# A nanobody interface with the molybdopterin synthase sulfur carrier subunit

Target, the molybdopterin synthase sulfur carrier subunit from Actinomycetes: MTRVSDKVTIQVRYFAGARAAAGIQEENIALPAGATVADAARAVSERHGEKLSGVLTACSFLLDGIAVRSPATRLSDGTQLDVLPPFAGG

Starting nanobody (VHH): ELQLVESGGGLVQAGGSLTVSCAASGFTVDEYIMHWSRQAPGKERELVATINILGFISYADTVKGRFTISRDNAKNTLYLQMNSLKPEDTAMYYCARRIDPYTGELYWGQGTQVTVSG

The two are predicted to dock like this:
Amino acid sequence: MTRVSDKVTIQVRYFAGARAAAGIQEENIALPAGATVADAARAVSERHGEKLSGVLTACSFLLDGIAVRSPATRLSDGTQLDVLPPFAGG
Amino acid sequence: ELQLVESGGGLVQAGGSLTVSCAASGFTVDEYIMHWSRQAPGKERELVATINILGFISYADTVKGRFTISRDNAKNTLYLQMNSLKPEDTAMYYCARRIDPYTGELYWGQGTQVTVSG
Repeated sequence: MTRVSDKVTIQVRYFAGARAAAGIQEENIALPAGATVADAARAVSERHGEKLSGVLTACSFLLDGIAVRSPATRLSDGTQLDVLPPFAGG
Repeated sequence: ELQLVESGGGLVQAGGSLTVSCAASGFTVDEYIMHWSRQAPGKERELVATINILGFISYADTVKGRFTISRDNAKNTLYLQMNSLKPEDTAMYYCARRIDPYTGELYWGQGTQVTVSG
């Protein structure tokens, strides 16, 4: 049996100002097995540059619609990560 | 019950340093976006620093390079280390928590006064 490296692929969706900063509505990202929400955020920040990384400071993150409260939350293959800037007026 | 209590304010000479603290209860500081803001008399409230749950940090241009936001999860406390203080930094300093991930609504502490003389 040959060695197989495990990966997880997630869909990242960008909303409002995060979408403008990323230049894209959504994308798939492949990460090593065991990757966390923090790893995904780092990957998208590196991919899209300072424009997105600046916006991320004010963003909340949803994993399959559930608020992420820990950067160490593990990702499962096929999950959806939403990058959600705050509502205006706050 | 949810509470934010700022402390550590006081009188400091220009060029000096001061750390203000925000002790939180009723929630854990690393689970929410946290802010420091300030308001000088007769002026509008100004966002000073933000730290999100992933540790991404931003600063207002007026304080960048001089101020540092941090948190200590064991003490459930948010900090603002202020160096190279100027008279224009004089203000009431407030910590704030985002109420939930969807709205921009904030829960505010009562503030701590920082006065920079000289």

The site on the target combined helical residues such as V37, A41 and T57, strand residues S60, F61, L62 and L84, and loop residues including R69, P71 and P86. At the start, the binder's CDR1 lay against target R69 and A58, CDR2 reached from the helices to target P71, and CDR3 met the strands.

All structures and binding effects described here were computed, and none was measured. Numbering is sequential along each chain rather than by an antibody scheme, and residues belong to the binder unless labelled as the target's. Each trial mutated the best design so far, the incumbent, and was compared with it.

## The CDR3 fringe and the target's R69 loop

Trial 1, T103S, was predicted to be neutral. Threonine and serine both only grazed target P86 and F87, so the methyl group that distinguishes them probably contributed little. The starting design remained the incumbent.

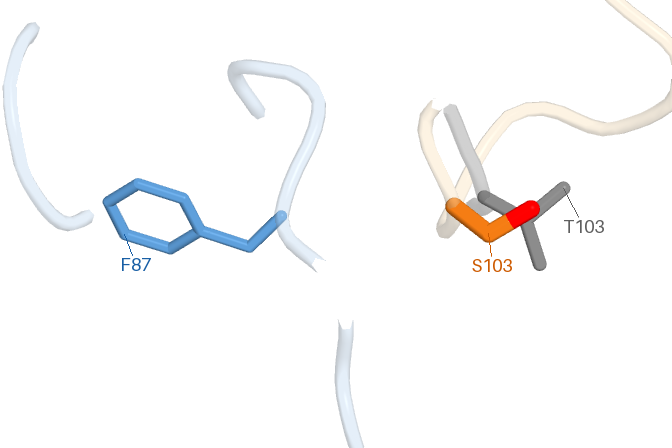
T103S beside target F87, with the old side chain in gray, the new one in orange and the target in blue. Here and below, any dashes link polar atoms that lie close in one sampled model; the description keeps to bonds found in a majority of the models.

In trial 2, D30S+I53V was predicted to be strongly beneficial. Position 30 skimmed target R69 before and after. I53 had rested against target V68 and R69, whereas the shorter valine met target R69 and S70; I33 also lost its contact with target A58. Valine may have fitted this loop better, but neither mutation was tested alone. Both were carried forward.

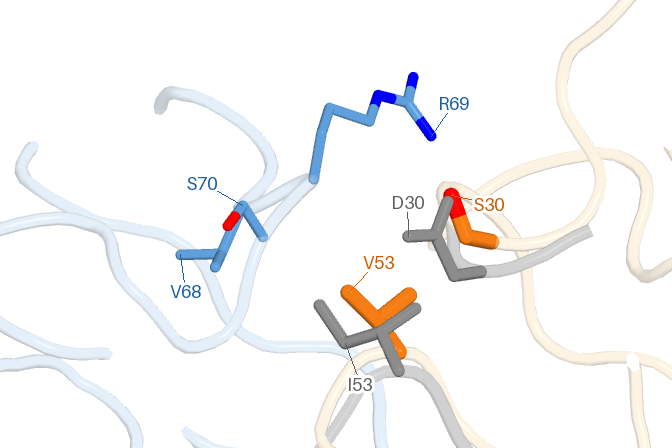
D30S+I53V with target V68, R69 and S70.

D100T, in trial 3, was predicted to be beneficial and joined the incumbent. It removed a negative charge from CDR3, but neither residue touched the target consistently, so the contacts did not explain the gain.

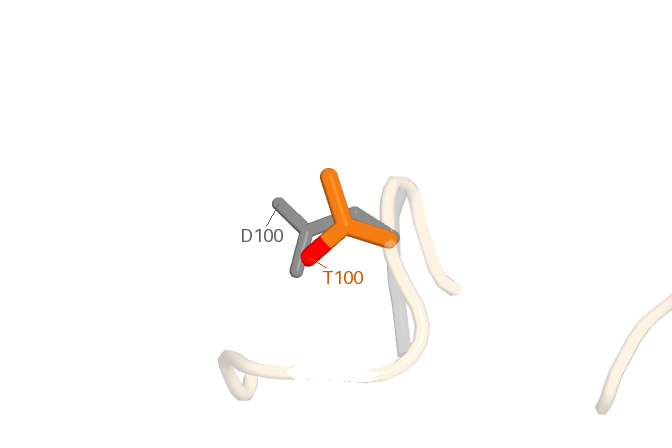
D100T, with no target residue near enough to be drawn.

## CDR1 and CDR2 along the helices and neighbouring loop

Trial 4 introduced I33Y, which was predicted to be strongly deleterious. Isoleucine had lain against target C59, while tyrosine met target A58. R98 gained a hydrogen bond to target S60, but S58 lost one to target T57. The bulky ring may have disturbed how the neighbouring loops sat.

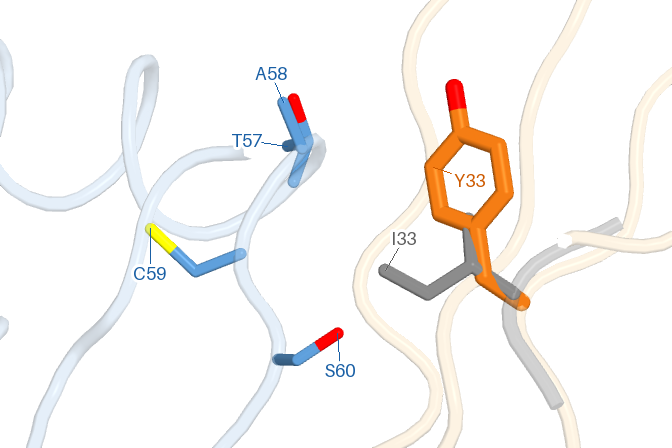
I33Y among target T57, A58, C59 and S60.

At the same position, I33N in trial 5 was predicted to be neutral. Asparagine replaced the packing against target C59 with a hydrogen bond to that residue's backbone, apparently an even exchange. Together, the two trials suggested that size mattered more than polarity here. I33 stayed.

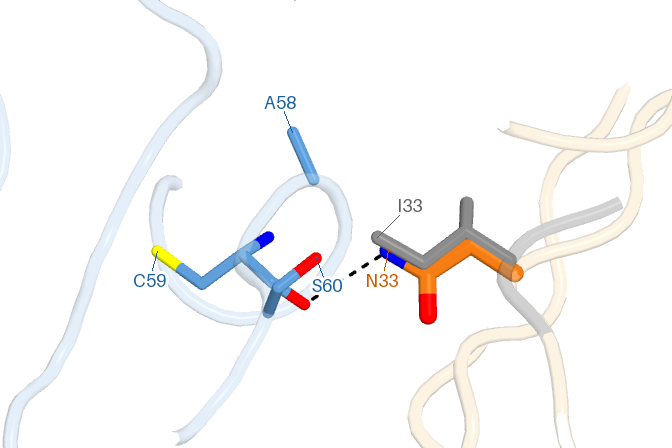
I33N near target A58, C59 and S60.

For trial 6, the CDR2 mutation L54F was predicted to be beneficial. Leucine had contacted target V37, F61 and P71; phenylalanine kept these and also reached target A38, A41 and V68. The larger ring probably filled this nonpolar patch more completely. Around it, T50 gained contact with target T57, V53 moved from target S70 to P71, and I33 from target C59 to A58. F54 became part of the incumbent.

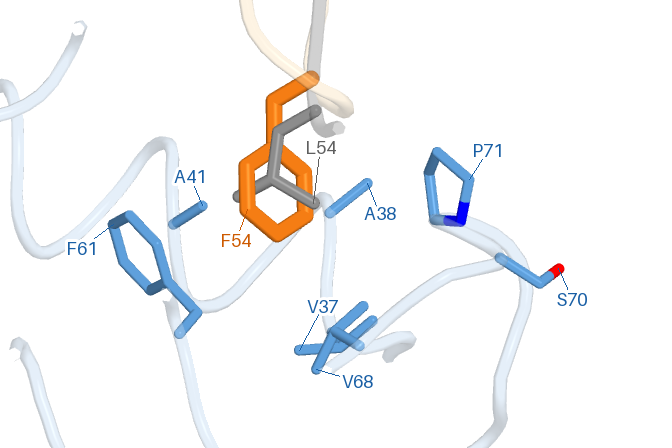
L54F with target V37, A38, A41, F61, V68, S70 and P71.

Y32Q was predicted to be strongly deleterious in trial 7. The CDR1 tyrosine had lain against target R69, a pairing in which an aromatic face can favorably meet arginine's flat, charged end. Losing it was a plausible cause, although the mutant could not be placed reliably on the target.

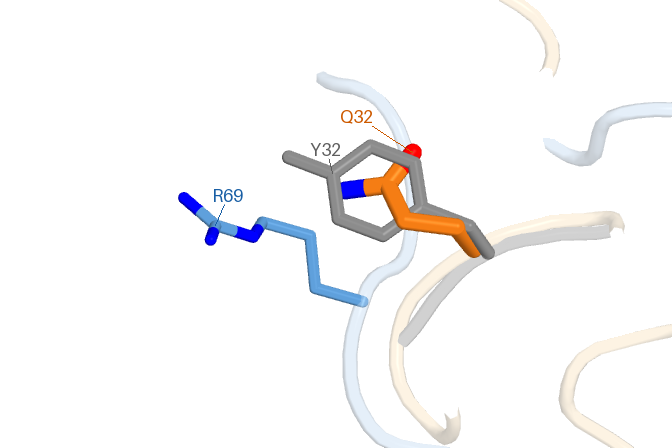
Y32Q beside target R69.

Trial 8, I33V+F54L, was predicted to be deleterious. Valine only brushed target A58, C59 and S60, and leucine gave up target A38, A41 and V68. Gains elsewhere, including a hydrogen bond from R98 to the backbone of target L84, evidently did not compensate. The result agreed with trial 6 and left valine's own effect unresolved.

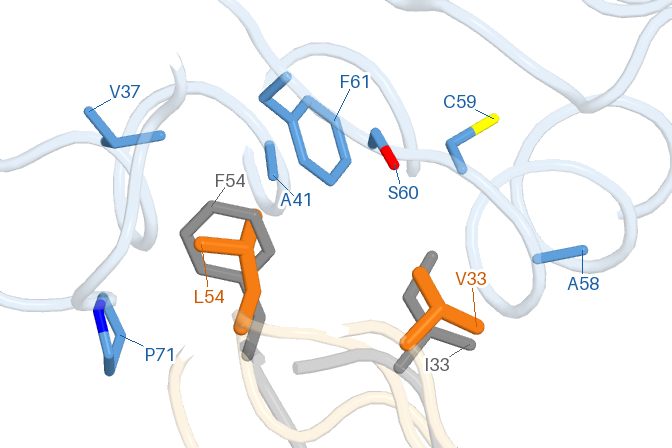
I33V+F54L with target V37, A41, A58, C59, S60, F61 and P71.

## CDR3 on the strands, and its neighbouring loops

In trial 9, I57A+P101E was predicted to be strongly deleterious. Position 57 stayed in marginal contact with target T57. P101 had packed against target L62 and A67 while its backbone hydrogen-bonded to target S60. Glutamate formed a salt bridge with target R69 but lost that hydrogen bond and the target L62 contact, and V53 and F54 also lost packing. These losses may have outweighed the charge pair, although I57A could have contributed.

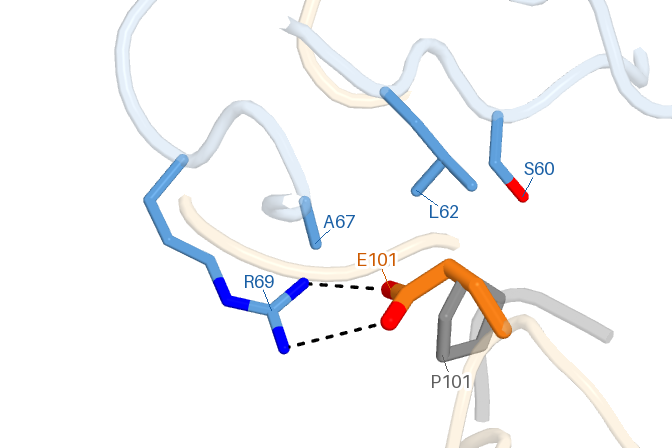
P101E among target S60, L62, A67 and R69.

Trial 10 tested G104Y, predicted to be deleterious. Tyrosine packed against target P86 and F87, which glycine had scarcely reached. Y32 gained a hydrogen bond to target R69, while I33 lost target A58. The added contacts did not explain the decline; CDR3 may have depended on glycine's backbone freedom.

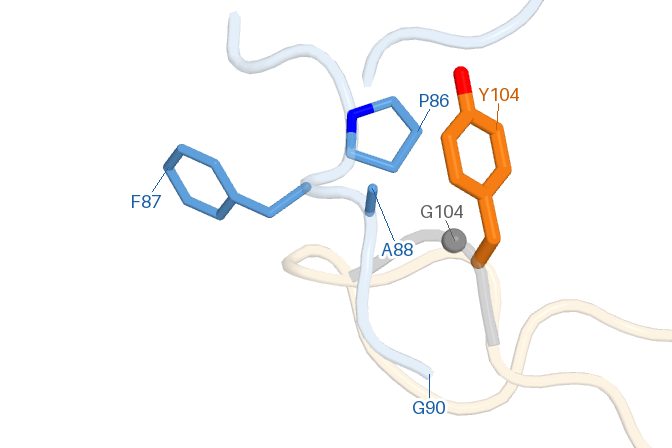
G104Y next to target P86, F87, A88 and G90.

The combination Y32Q+F54Q, in trial 11, was predicted to be strongly deleterious. It removed the rings facing target R69 and the patch around target F61, and no dependable binding arrangement emerged. A polar amide would be expected to suit that patch poorly, but Y32Q alone had already carried a large penalty.

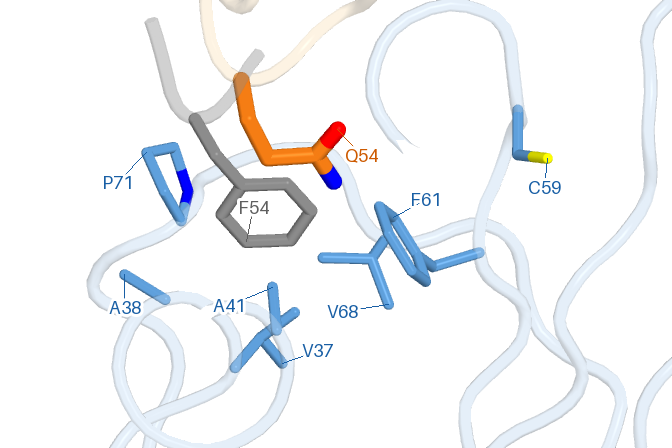
F54Q with target V37, A38, A41, C59, F61, V68 and P71.

With I51M in trial 12, the predicted effect was neutral. Neither side chain at this CDR2 position made lasting contact with the target. Y32 gained a hydrogen bond to target R69 without evident benefit, and the incumbent kept I51.

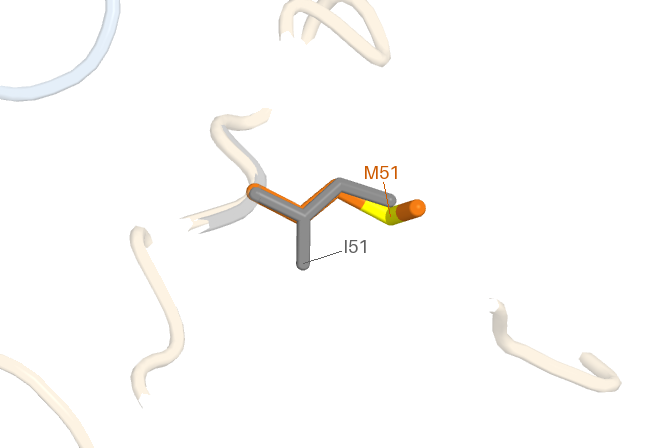
I51M, with no target residue close enough to appear.

Trial 13, F54L+Y102F, was predicted to be deleterious. Leucine again covered less of the nonpolar patch, and I33, T50 and V53 lost contacts. F102 preserved tyrosine's packing against target L84 and its backbone hydrogen bond with target F87. F54L was therefore the likelier cause, though loss of the hydroxyl was not tested separately.

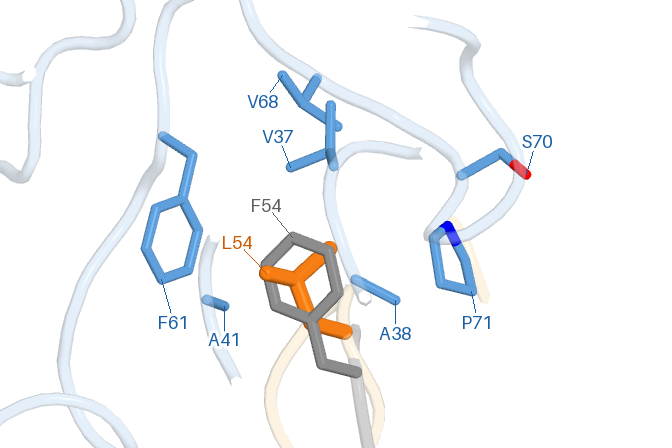
F54L amid target V37, A38, A41, F61, V68, S70 and P71.

Y32Q+Y102I followed in trial 14 and was predicted to be strongly deleterious. Glutamine hardly reached target R69, which formed a salt bridge with E31. Isoleucine rested against target F87 but lost the backbone hydrogen bond to it, along with the target L84 contact. Its cost could not be separated from that of Y32Q.

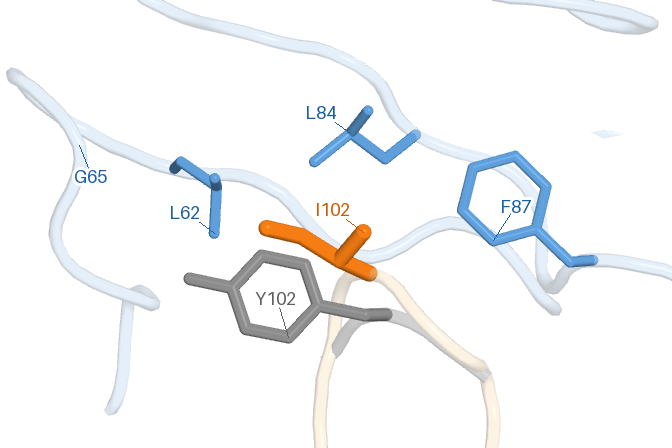
Y102I near target L62, G65, L84 and F87.

In trial 15, R98F+Y102W was predicted to be strongly deleterious. R98 had packed against target P86 and hydrogen-bonded to target S60 and the backbone of target A58. A phenylalanine side chain cannot form those bonds, and tryptophan may have been too large beside target L84. The modelled complex was too uncertain to confirm either explanation.

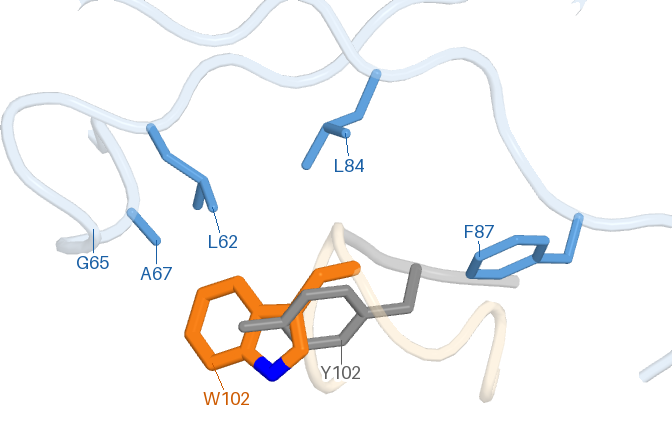
Y102W with target L62, G65, A67, L84 and F87.

Trial 16 applied Y32I+P101V, which was predicted to be deleterious. Isoleucine lost the contact with target R69, although E31 gained a salt bridge there. Valine kept the backbone hydrogen bond to target S60 and the target L62 contact, but packed against target S60 in place of A67. Either mutation could have contributed.

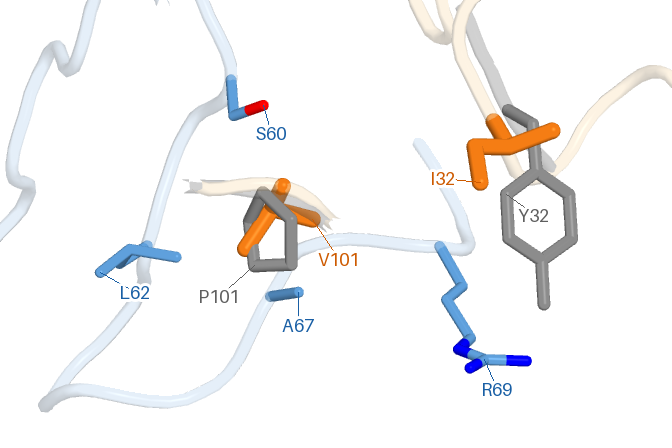
Y32I+P101V with target S60, L62, A67 and R69.

S30Q+Y32D, in trial 17, was predicted to be strongly deleterious. Q30 made no stable contact, while D32 replaced tyrosine's packing with a salt bridge to target R69. Meanwhile, the binder's R97 came close to that same positive residue, and I33 lost target A58. As in trial 9, pairing a charge with target R69 did not appear to repay the accompanying losses.

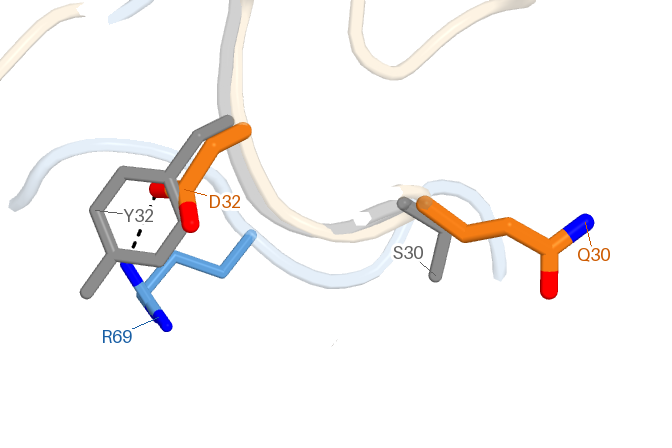
S30Q+Y32D beside target R69.

On its own, P101I was predicted to be deleterious in trial 18. Like valine, isoleucine retained the backbone hydrogen bond and packed against target S60 and L62, but lost target A67. That contact, or the way proline's ring restricts the loop backbone, may have accounted for the preference.

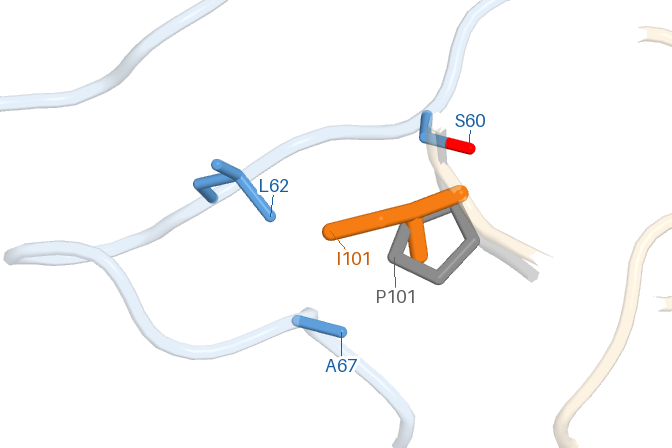
P101I near target S60, L62 and A67.

Trial 19, Y102L, was predicted to be strongly deleterious. Leucine contacted target F87 but lost both the backbone hydrogen bond to it and the packing against target L84. Isoleucine had done the same, whereas phenylalanine had kept both, suggesting that a ring of tyrosine's size helped position the backbone.

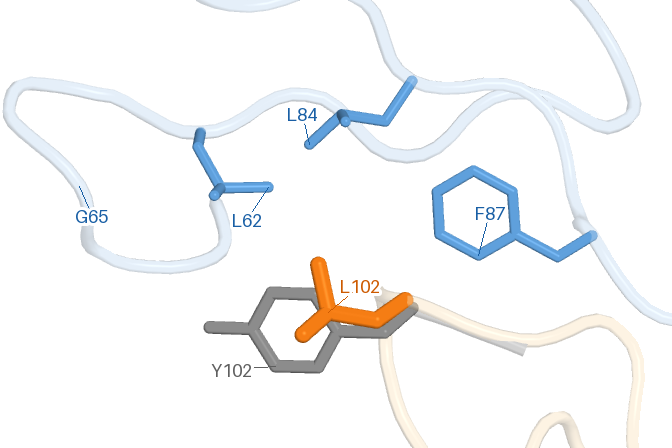
Y102L with target L62, G65, L84 and F87.

## The whole interface

The best design carried D30S+I53V+L54F+D100T. Relative to the start, this set was predicted to be strongly beneficial, and its interface was modelled with confidence.

Final sequence: ELQLVESGGGLVQAGGSLTVSCAASGFTVSEYIMHWSRQAPGKERELVATINVFGFISYADTVKGRFTISRDNAKNTLYLQMNSLKPEDTAMYYCARRITPYTGELYWGQGTQVTVSG

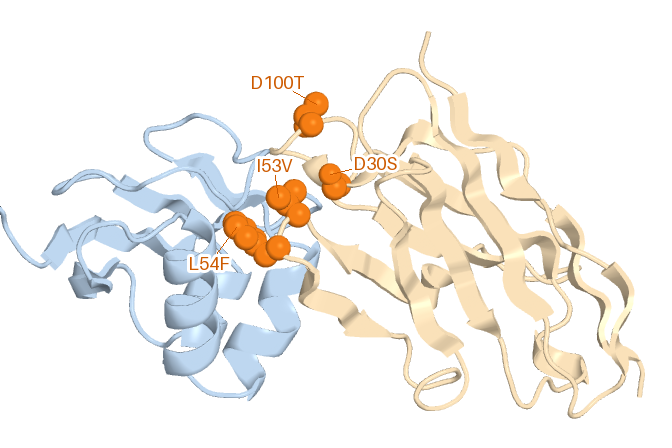
The final complex, with the target in pale blue, the binder in pale orange and the side chains that differ from the start as orange spheres.

The predictions favored an aromatic residue in each binder loop: Y32 against target R69, F54 in the nonpolar patch around target V37 and F61, and Y102 against target L84, with its backbone bonded to target F87. They also favored proline at 101, beside target L62 and A67. Supporting contacts came from the hydrogen bonds of N52 and R98 and from F56 on the helices, though none of these residues was varied alone. S30 and V53 were favored as a pair, and T100 for reasons the contacts did not reveal.

Position 33 accepted a medium-sized side chain, polar or nonpolar, and positions 51 and 103 tolerated conservative changes. The predictions argued against tyrosine at 33 or 104, against replacing the key rings with the aliphatic or polar residues tried, and against giving up existing packing for a salt bridge to target R69.